The target was a gamma-glutamylcyclotransferase AIG2-like domain-containing protein from a Deltaproteobacteria bacterium.

Target sequence: MAERHPQDGDWIAFYGSLMRGQDGLGGLGIGDRLRFAGPCVLTGELYGRGHYPGLRHGDGRVAGELFALLDARVIETLDEFEGFDRNRPRDSLYLREYLPLALPENTSAWVYVYNYVPDAADRIPSGDWRAHLEARGTATK

Starting minibinder sequence: MIRFSDLSRAEARFVLKAGRAYRDGMSLEEVLRRYREESGSPDAEDQLRSLVATDPDVARIFAP

Structure prediction before any mutation:
Amino acid sequence: MAERHPQDGDWIAFYGSLMRGQDGLGGLGIGDRLRFAGPCVLTGELYGRGHYPGLRHGDGRVAGELFALLDARVIETLDEFEGFDRNRPRDSLYLREYLPLALPENTSAWVYVYNYVPDAADRIPSGDWRAHLEARGTATK
Amino acid sequence: MIRFSDLSRAEARFVLKAGRAYRDGMSLEEVLRRYREESGSPDAEDQLRSLVATDPDVARIFAP
């Protein structure tokens, strides 16, 4: 199957630190090169023990946010943040894949998939990182 | 016991860099020294030793 490269106007889906109201996008200075398009649902299983979540392939549902890449060059900044090196997938923290979404139907998006095998105990059954953070501590912002 | 998943993204990336250097032939002692310098933590060498010895992901990262 031919490998797709990121292009202006492509969809990208975030399910963790890069969602709106999380701390990742503000720190990267790239918000004007993405356009929020609404919530989405990814197929997979969400894990997280500490500072950030990871999506693994699987049959679950993961709550996400869909953005348009207004300038596809932003993918270089995102790859650096996520620790994806396309020339060294073994040495990558996440792999960037182009995947069909569960919702919206008939939509595919770029997704950062965790490259390591998390502990089953760290599964987030709700598939919802924002809700998970809220449940973890009412004292956190 | 600290796990790979407890690390920040920056720390995780430093561990990945360390494992690649080790697989490329750098001694463990030099890898630990560089990891300490990059992370800036006085506990960094003990942290990485523990991860290499006990964490399955880090063992994979350091494996040939």
């Amino acid at each position: 199957m031919a490998e797709r490269h990121p292009q202006d106007g492509d969809w990208i889906a975030f399910y963790g630190s890069l969602m709106r109201g999380q701390d990742g996008l503000g720190g990267l200075g790239i918000g004007d090169r993405l356009r929020f398009a609404g919530p989405c649902v990814l197929t997979g299983e969400l894990y997280g023990r500490g500072h950030y979540p990871g999506l693994r392939h699987g049959d679950g549902r993961v709550a996400g946010e869909l953005f348009a890449l207004l300038d596809a060059r932003v993918i270089e900044t995102l790859d650096e943040f996520e620790g994806f090196d396309r020339n060294r997938p073994r040495d990558s923290l996440y792999l960037r894949e182009y995947l069909p979404l569960a919702l919206p139907e008939n939509t595919s998006a770029w997704v950062y998939v965790y490259n390591y095998v998390p502990d089953a105990a760290d599964r987030i059954p709700s598939g919802d990182w924002r809700a998970h953070l809220e449940a973890r501590g009412t004292a956190t912002k | 016991m600290i796990r790979f998943s407890d690390l920040s993204r920056a720390e995780a990336r430093f561990v990945l860099k360390a494992g690649r250097a080790y697989r490329d032939g750098m001694s463990l002692e030099e890898v630990l020294r560089r990891y300490r310098e990059e992370s800036g933590s006085p506990d960094a060498e003990d942290q990485l030793r523990s991860l290499v010895a006990t964490d399955p992901d880090v063992a994979r990262i350091f494996a040939p």

All structures and effects on binding described here were computed, so they are plausible estimates and not measurements.

Variant 1 introduced F4W, S5G and R13K into the starting binder, the initial template, and was predicted to bind much more strongly. In the binder's N-terminal loop, W4 kept the contacts of F4 with target L93 and Y116 and added a hydrogen bond to target Y114, which a phenyl ring cannot donate. In helix 1, K13 retained the arginine's hydrogen bond to the backbone of target F81, added one to that of E80 and lay against G83. G5, like S5, only grazed the target. The added hydrogen bonds may explain the gain, although no substitution was tested alone. This variant became the template.

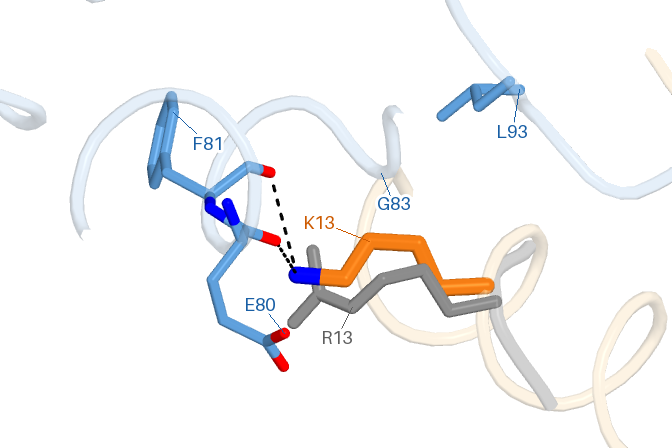
R13K near target E80, F81, G83 and L93, with the old side chain in gray, the new one in orange and target residues in blue. Throughout, dashed lines are the polar contacts of just the one model drawn; some don't hold up in repeat predictions, and the text doesn't count them.

For R3N, G5I and R9W (variant 2), the predicted outcome relative to the template was a large loss, and the binder could not be placed reliably. In the template, R3 formed a salt bridge with target D119, while R9 in helix 1 paired with target E82, hydrogen-bonded to S17 and lay against Y52 and F81. Neither replacement carried a positive charge, which may have contributed. The template was kept.

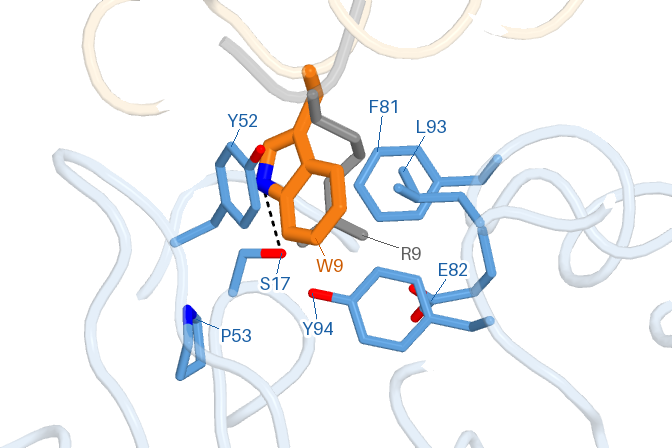
R9W with target S17, Y52, F81, E82 and neighboring residues.

With R3A, R9N and L16F in place, variant 3 was predicted to fall far short of the template and was dropped. Its position on the target was also uncertain. The same arginines were lost, this time to short neutral residues, and a rigid ring replaced the helix 1 leucine that had rested on target D91, S92 and L93. The effects could not be separated.

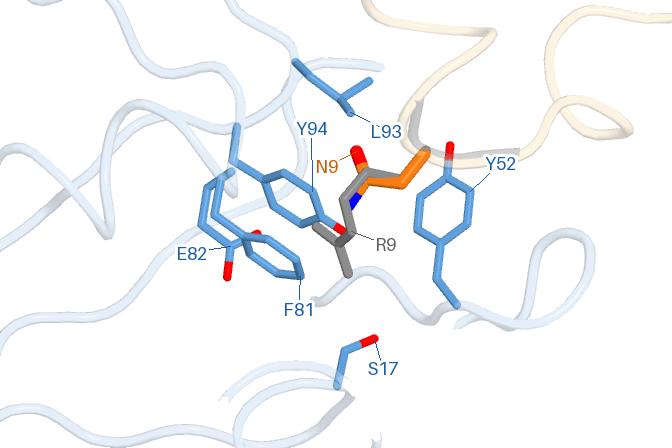
R9N with target S17, Y52, F81 and E82, the variant laid onto the earlier design's pose.

Variant 4, carrying W4F, G5S and F14R, was predicted to bind more weakly than the template. F4 still touched target L93 and Y116 but lacked the hydrogen bond to Y114. S5 met target R49 and formed a backbone hydrogen bond with G50, whereas binder position 14 had no lasting target contact as either residue. Because K13 was retained, the result suggested that lysine alone did not account for the earlier gain, although F14R confounded the comparison. The template was unchanged.

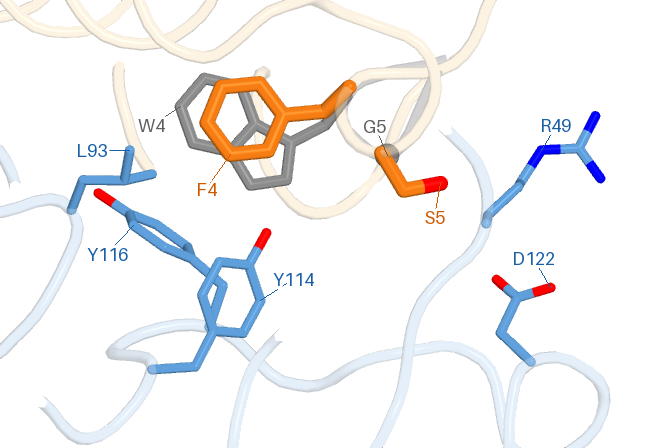
W4F and G5S with target R49, L93, Y114, Y116 and D122.

The computed result for R9K, L16I and I61Y (variant 5) was a large loss against the template, which was retained. K9 preserved the salt bridge with target E82 and the contacts with Y52 and F81, and also touched L93 and Y94, but lost the hydrogen bond to S17. Charge alone may therefore not replace arginine's longer, branched donor group. I16 lost contact with target S92, and in helix 4, Y61 gave up the isoleucine's packing against target Y116 for glancing contacts.

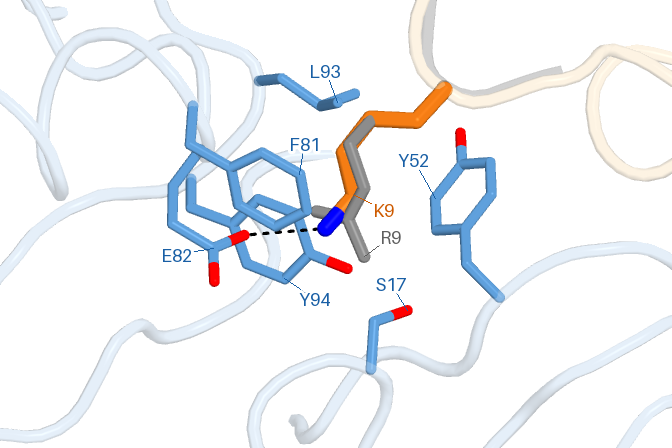
R9K with target S17, Y52, F81, E82, L93 and Y94.

With A12L, D57G and P64D in place, variant 6 was expected to underperform the template by a wide margin. In helix 1, L12 added target Y52 to the alanine's contact with L93, and the C-terminal D64 gained a salt bridge with target R90. However, G57 in helix 4 lost contact with target Y116, and the hydrogen bonds from binder R9 to target S17 and binder R60 to target R90 disappeared. The bulkier leucine may have disturbed nearby R9, and glycine may have loosened helix 4. None was adopted.

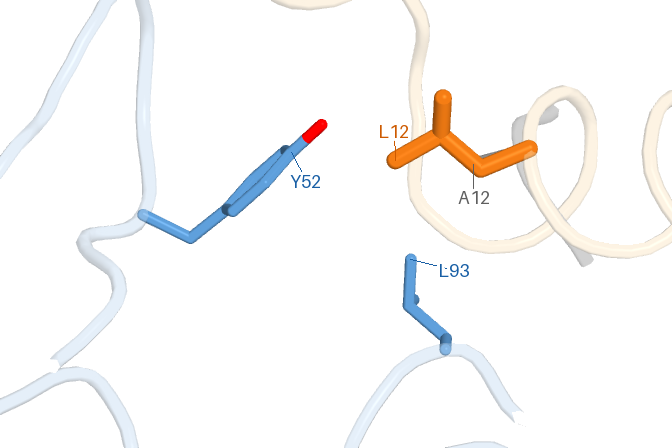
A12L with target Y52 and L93.

Variant 7 combined R9F, L16K and R60P, and its predicted binding was much weaker than the template's. F9 lay among target Y52, F81, L93 and Y94 but could neither pair with E82 nor hydrogen-bond to S17. K16 traded contact with target L93 for hydrogen bonds to Y116 and the R90 backbone. P60 kept the backbone hydrogen bond to target R90, although proline can distort a helix. Exchanging polar and nonpolar character at binder positions 9 and 16 plausibly mismatched both sites. The template stood.

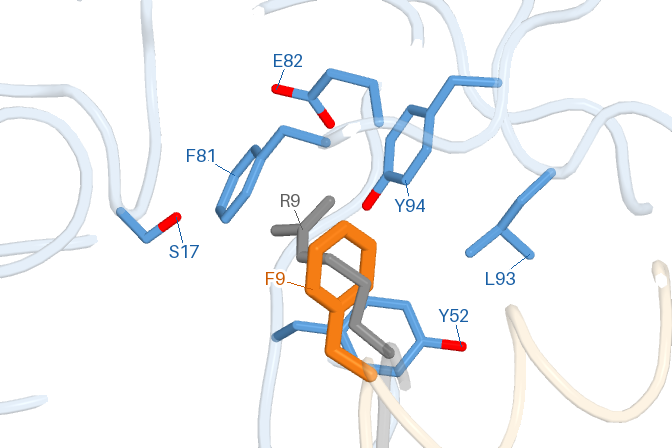
R9F with target S17, Y52, F81, E82, L93 and Y94.

For G5V, R23K and D57N (variant 8), the modelled outcome was a loss relative to the template. In helix 1, K23 maintained the salt bridge with target D91 but no longer lay against R90, as the arginine had. V5 reached target P118, and N57 added a hydrogen bond to the backbone of target V117 while staying on Y116. Elsewhere, binder A12, K13 and L16 lost contact with target L93, G83 and D91, respectively, so a shift of helix 1 may have outweighed the additions. The variant was set aside.

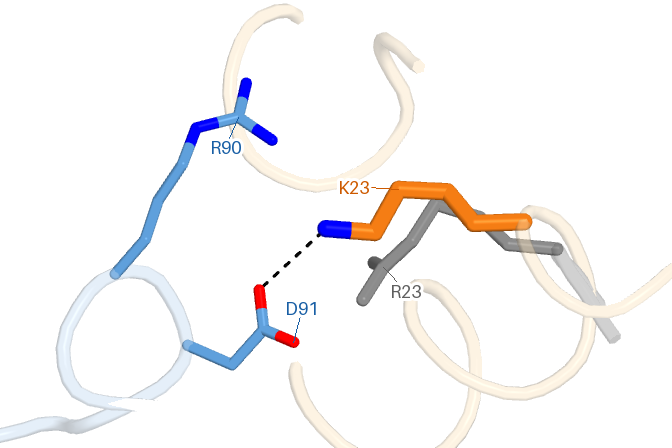
R23K with target R90 and D91.

With L16V, R23D and A63W in place, variant 9 was predicted to perform far below the template and was discarded. No dependable binding arrangement emerged. Valine shortened the side chain facing target L93, and aspartate put a negative charge where R23 had paired with target D91. Tryptophan added bulk to the C-terminal loop, where the A63 backbone had hydrogen-bonded to target R90. Any of these could have contributed.

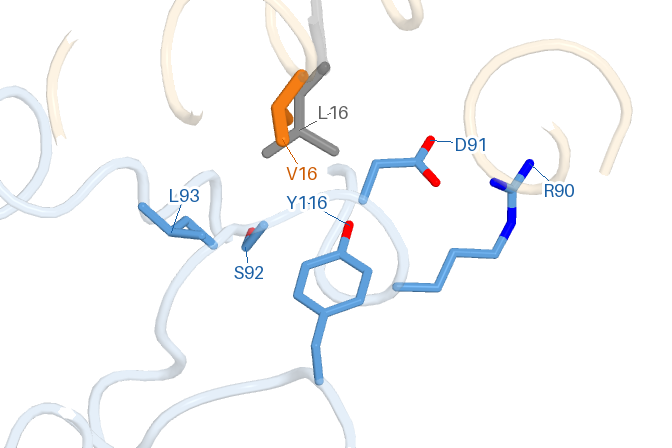
L16V with target R90, D91, S92, L93 and Y116.

Variant 10, with S8T, A44G and D57T, was predicted to bind more strongly than the template. S8, just before helix 1, had only brushed target Y52, whereas T8, with its extra methyl group, settled against H51. T57 preserved the contact with target Y116 without a negative charge, and binder L16 exchanged contact with target D91 for Y116. Binder position 44, in helix 3, stayed clear of the target. Better packing around the target's rings was a possible cause, but the contributions were not isolated. This variant became the template.

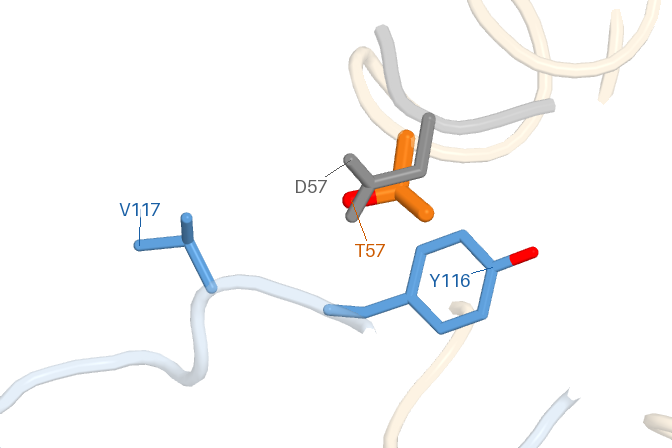
D57T with target Y116 and V117.

The predicted outcome for D6E, R20A and P64V (variant 11), measured against this new template, was a loss. D6 in the N-terminal loop had formed a salt bridge with target R49 and a backbone hydrogen bond to H51. E6 kept neither, suggesting that length mattered as well as charge. A20 in helix 1 scarcely reached target R88 and D91, which the arginine had touched, and V64 lost the proline's faint contact with target R90. A new salt bridge between binder D24 and target R88 did not compensate, and the template remained.

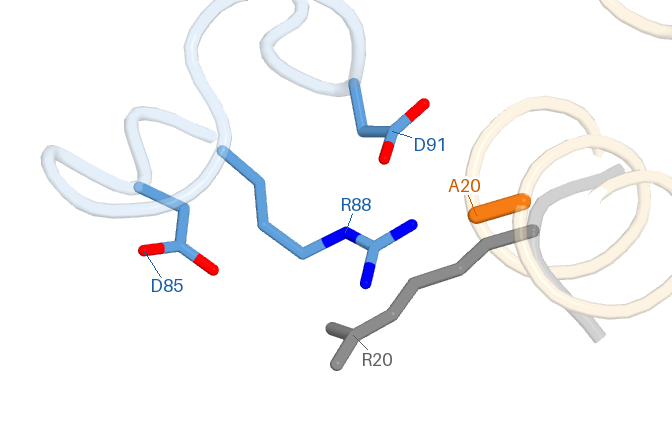
R20A with target D85, R88 and D91.

With L16M, R23L and R60F in place, variant 12 was computed to trail the template substantially. M16 kept target L93 and Y116 and extended to D91 and S92. L23, however, lost both the salt bridge with target D91 and the contact with R90, and F60 lost the backbone hydrogen bond to R90. Although binder R20 now paired with target D91, hydrophobic residues appeared poorly suited to this charged loop. No substitution was carried forward.

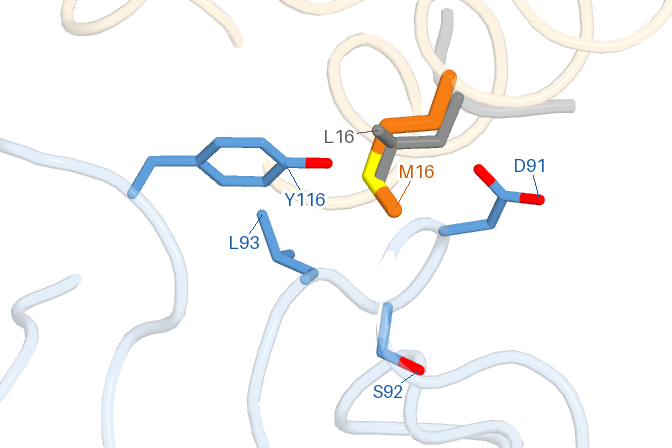
L16M with target D91, S92, L93 and Y116.

Variant 13 contained R3E, D6E and R23Q, and was predicted to bind far more weakly than the template. E3 turned a like-charge approach to target R49 into a salt bridge but forfeited the one with D119. E6 again failed to pair with target R49, and neutral Q23 lost the salt bridge with target D91. The new ion pair seemingly could not offset those removed, and the template was kept.

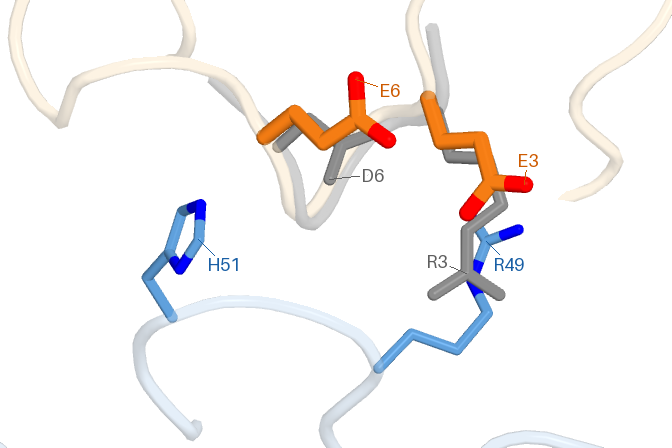
D6E and R3E with target R49 and H51, the old binder laid onto the new pose.

For L16I, R20E and R23E (variant 14), the expected outcome was a large loss relative to the template. I16 retained target L93 and Y116 and added D91. The glutamates removed the like-charge approaches to target R88 and R90, but E20 now sat near acidic D85 and D91, and E23 was close to D91 without the former salt bridge. Despite the target's arginines, this loop appeared to favor a positive partner. The variant was not retained.

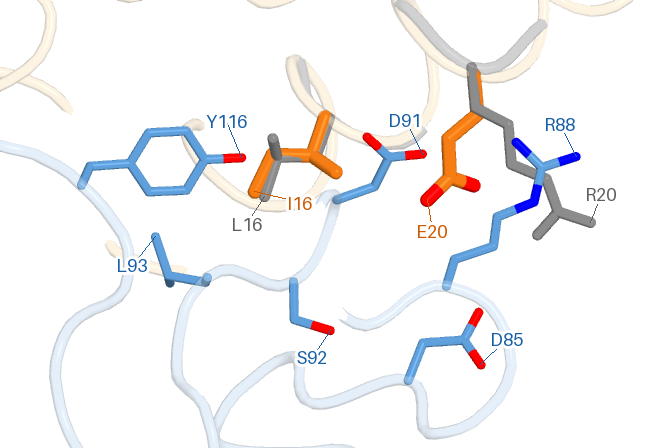
L16I and R20E with target D85, R88, D91, L93 and Y116.

With R3Q, W4R and L16Y in place, variant 15 was predicted to underperform the template severely, and its placement was unreliable. W4 and L16 had both rested on target L93 and Y116, so introducing a charge and a large polar ring probably disrupted that shared hydrophobic patch. Q3 also lacked the charge to pair with target D119. The template was unchanged.

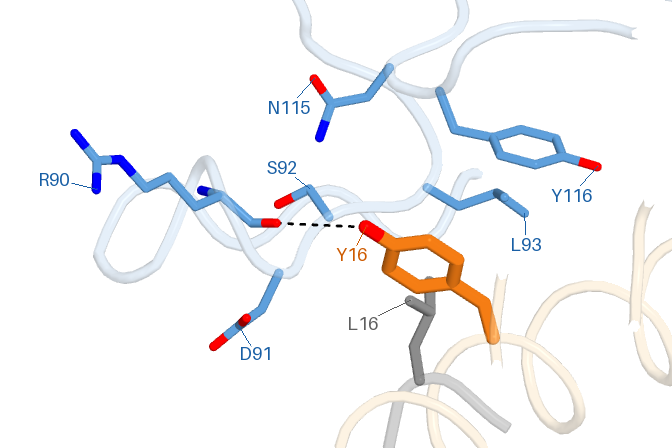
L16Y with target L93, Y116 and surrounding residues.

Variant 16, bearing R3Q, T8S and R9Y, had much weaker predicted binding than the template and was dropped. Q3 hydrogen-bonded to target R49 but lost D119, and S8 only skimmed target H51. Y9 fitted among target Y52, F81, L93 and Y94 and hydrogen-bonded to E82 and to the F81 and E82 backbone. It nevertheless lacked the E82 salt bridge and the S17 hydrogen bond, consistent with a preference for arginine over even a well-connected aromatic residue.

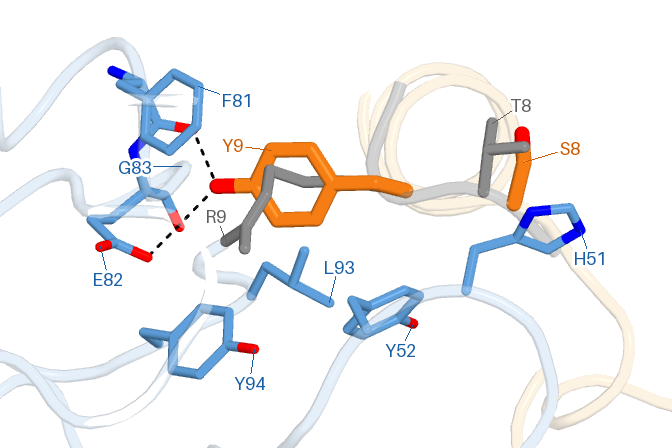
R9Y and T8S with target H51, Y52, F81, E82, L93 and Y94.

The modelled outcome for D6N, K13Q and R23K (variant 17) was a large loss against the template. N6, similar in size to aspartate but neutral, lost its hold on target R49 and H51. Q13 hydrogen-bonded to the backbone of target F81 and G83 but no longer to E80, and lacked the positive charge that suits carbonyls at the end of a helix. K23 again kept target D91 while losing contact with R90, and binder R9 lost its hydrogen bond to target S17. The template was retained.

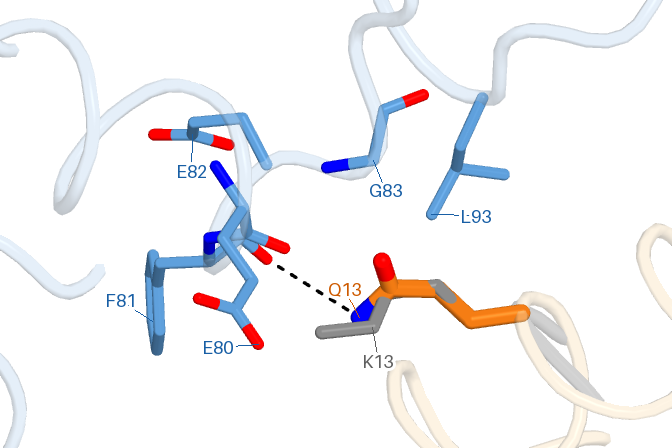
K13Q with target E80, F81, E82, G83 and L93.

Variant 10 was therefore the best design overall, carrying F4W, S5G, S8T, R13K, A44G and D57T. It had a confidently modelled interface and was predicted to bind much more strongly than the starting binder.

Final sequence: MIRWGDLTRAEAKFVLKAGRAYRDGMSLEEVLRRYREESGSPDGEDQLRSLVATDPTVARIFAP

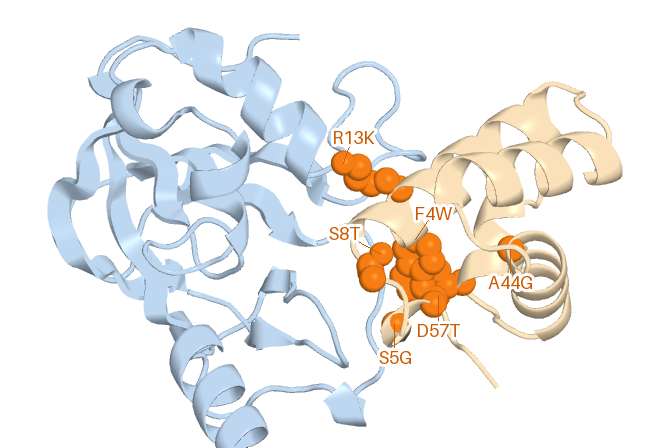
The final complex, with the target in pale blue, the binder in pale orange and side chains that differ from the start as orange spheres.

Because substitutions were always combined, preferences at single positions remained inferences. The predictions favored covering target L93 and Y116 with binder W4 and L16, supported by a small A12 and by T57 and I61, with the tryptophan also hydrogen-bonding to target Y114. In helix 1, they favored R9 for target E82, S17, Y52 and F81, and K13 for the target's E80 and F81 backbone. Binder R20 and R23 suited the loop around target D91, while the backbone at binder positions 60 and 63 held target R90. Near the N-terminus, the favored residues were R3 for target D119, a short acidic D6 for R49 and T8 for H51.

The predictions disfavored every variant that replaced binder R3, D6, R9, L16 or R23, even conservatively. They argued against acidic residues facing target D91, hydrophobic replacements along that loop, and charged or bulky polar groups on the L93 and Y116 patch, particularly where a new contact came at the cost of an existing salt bridge or hydrogen bond.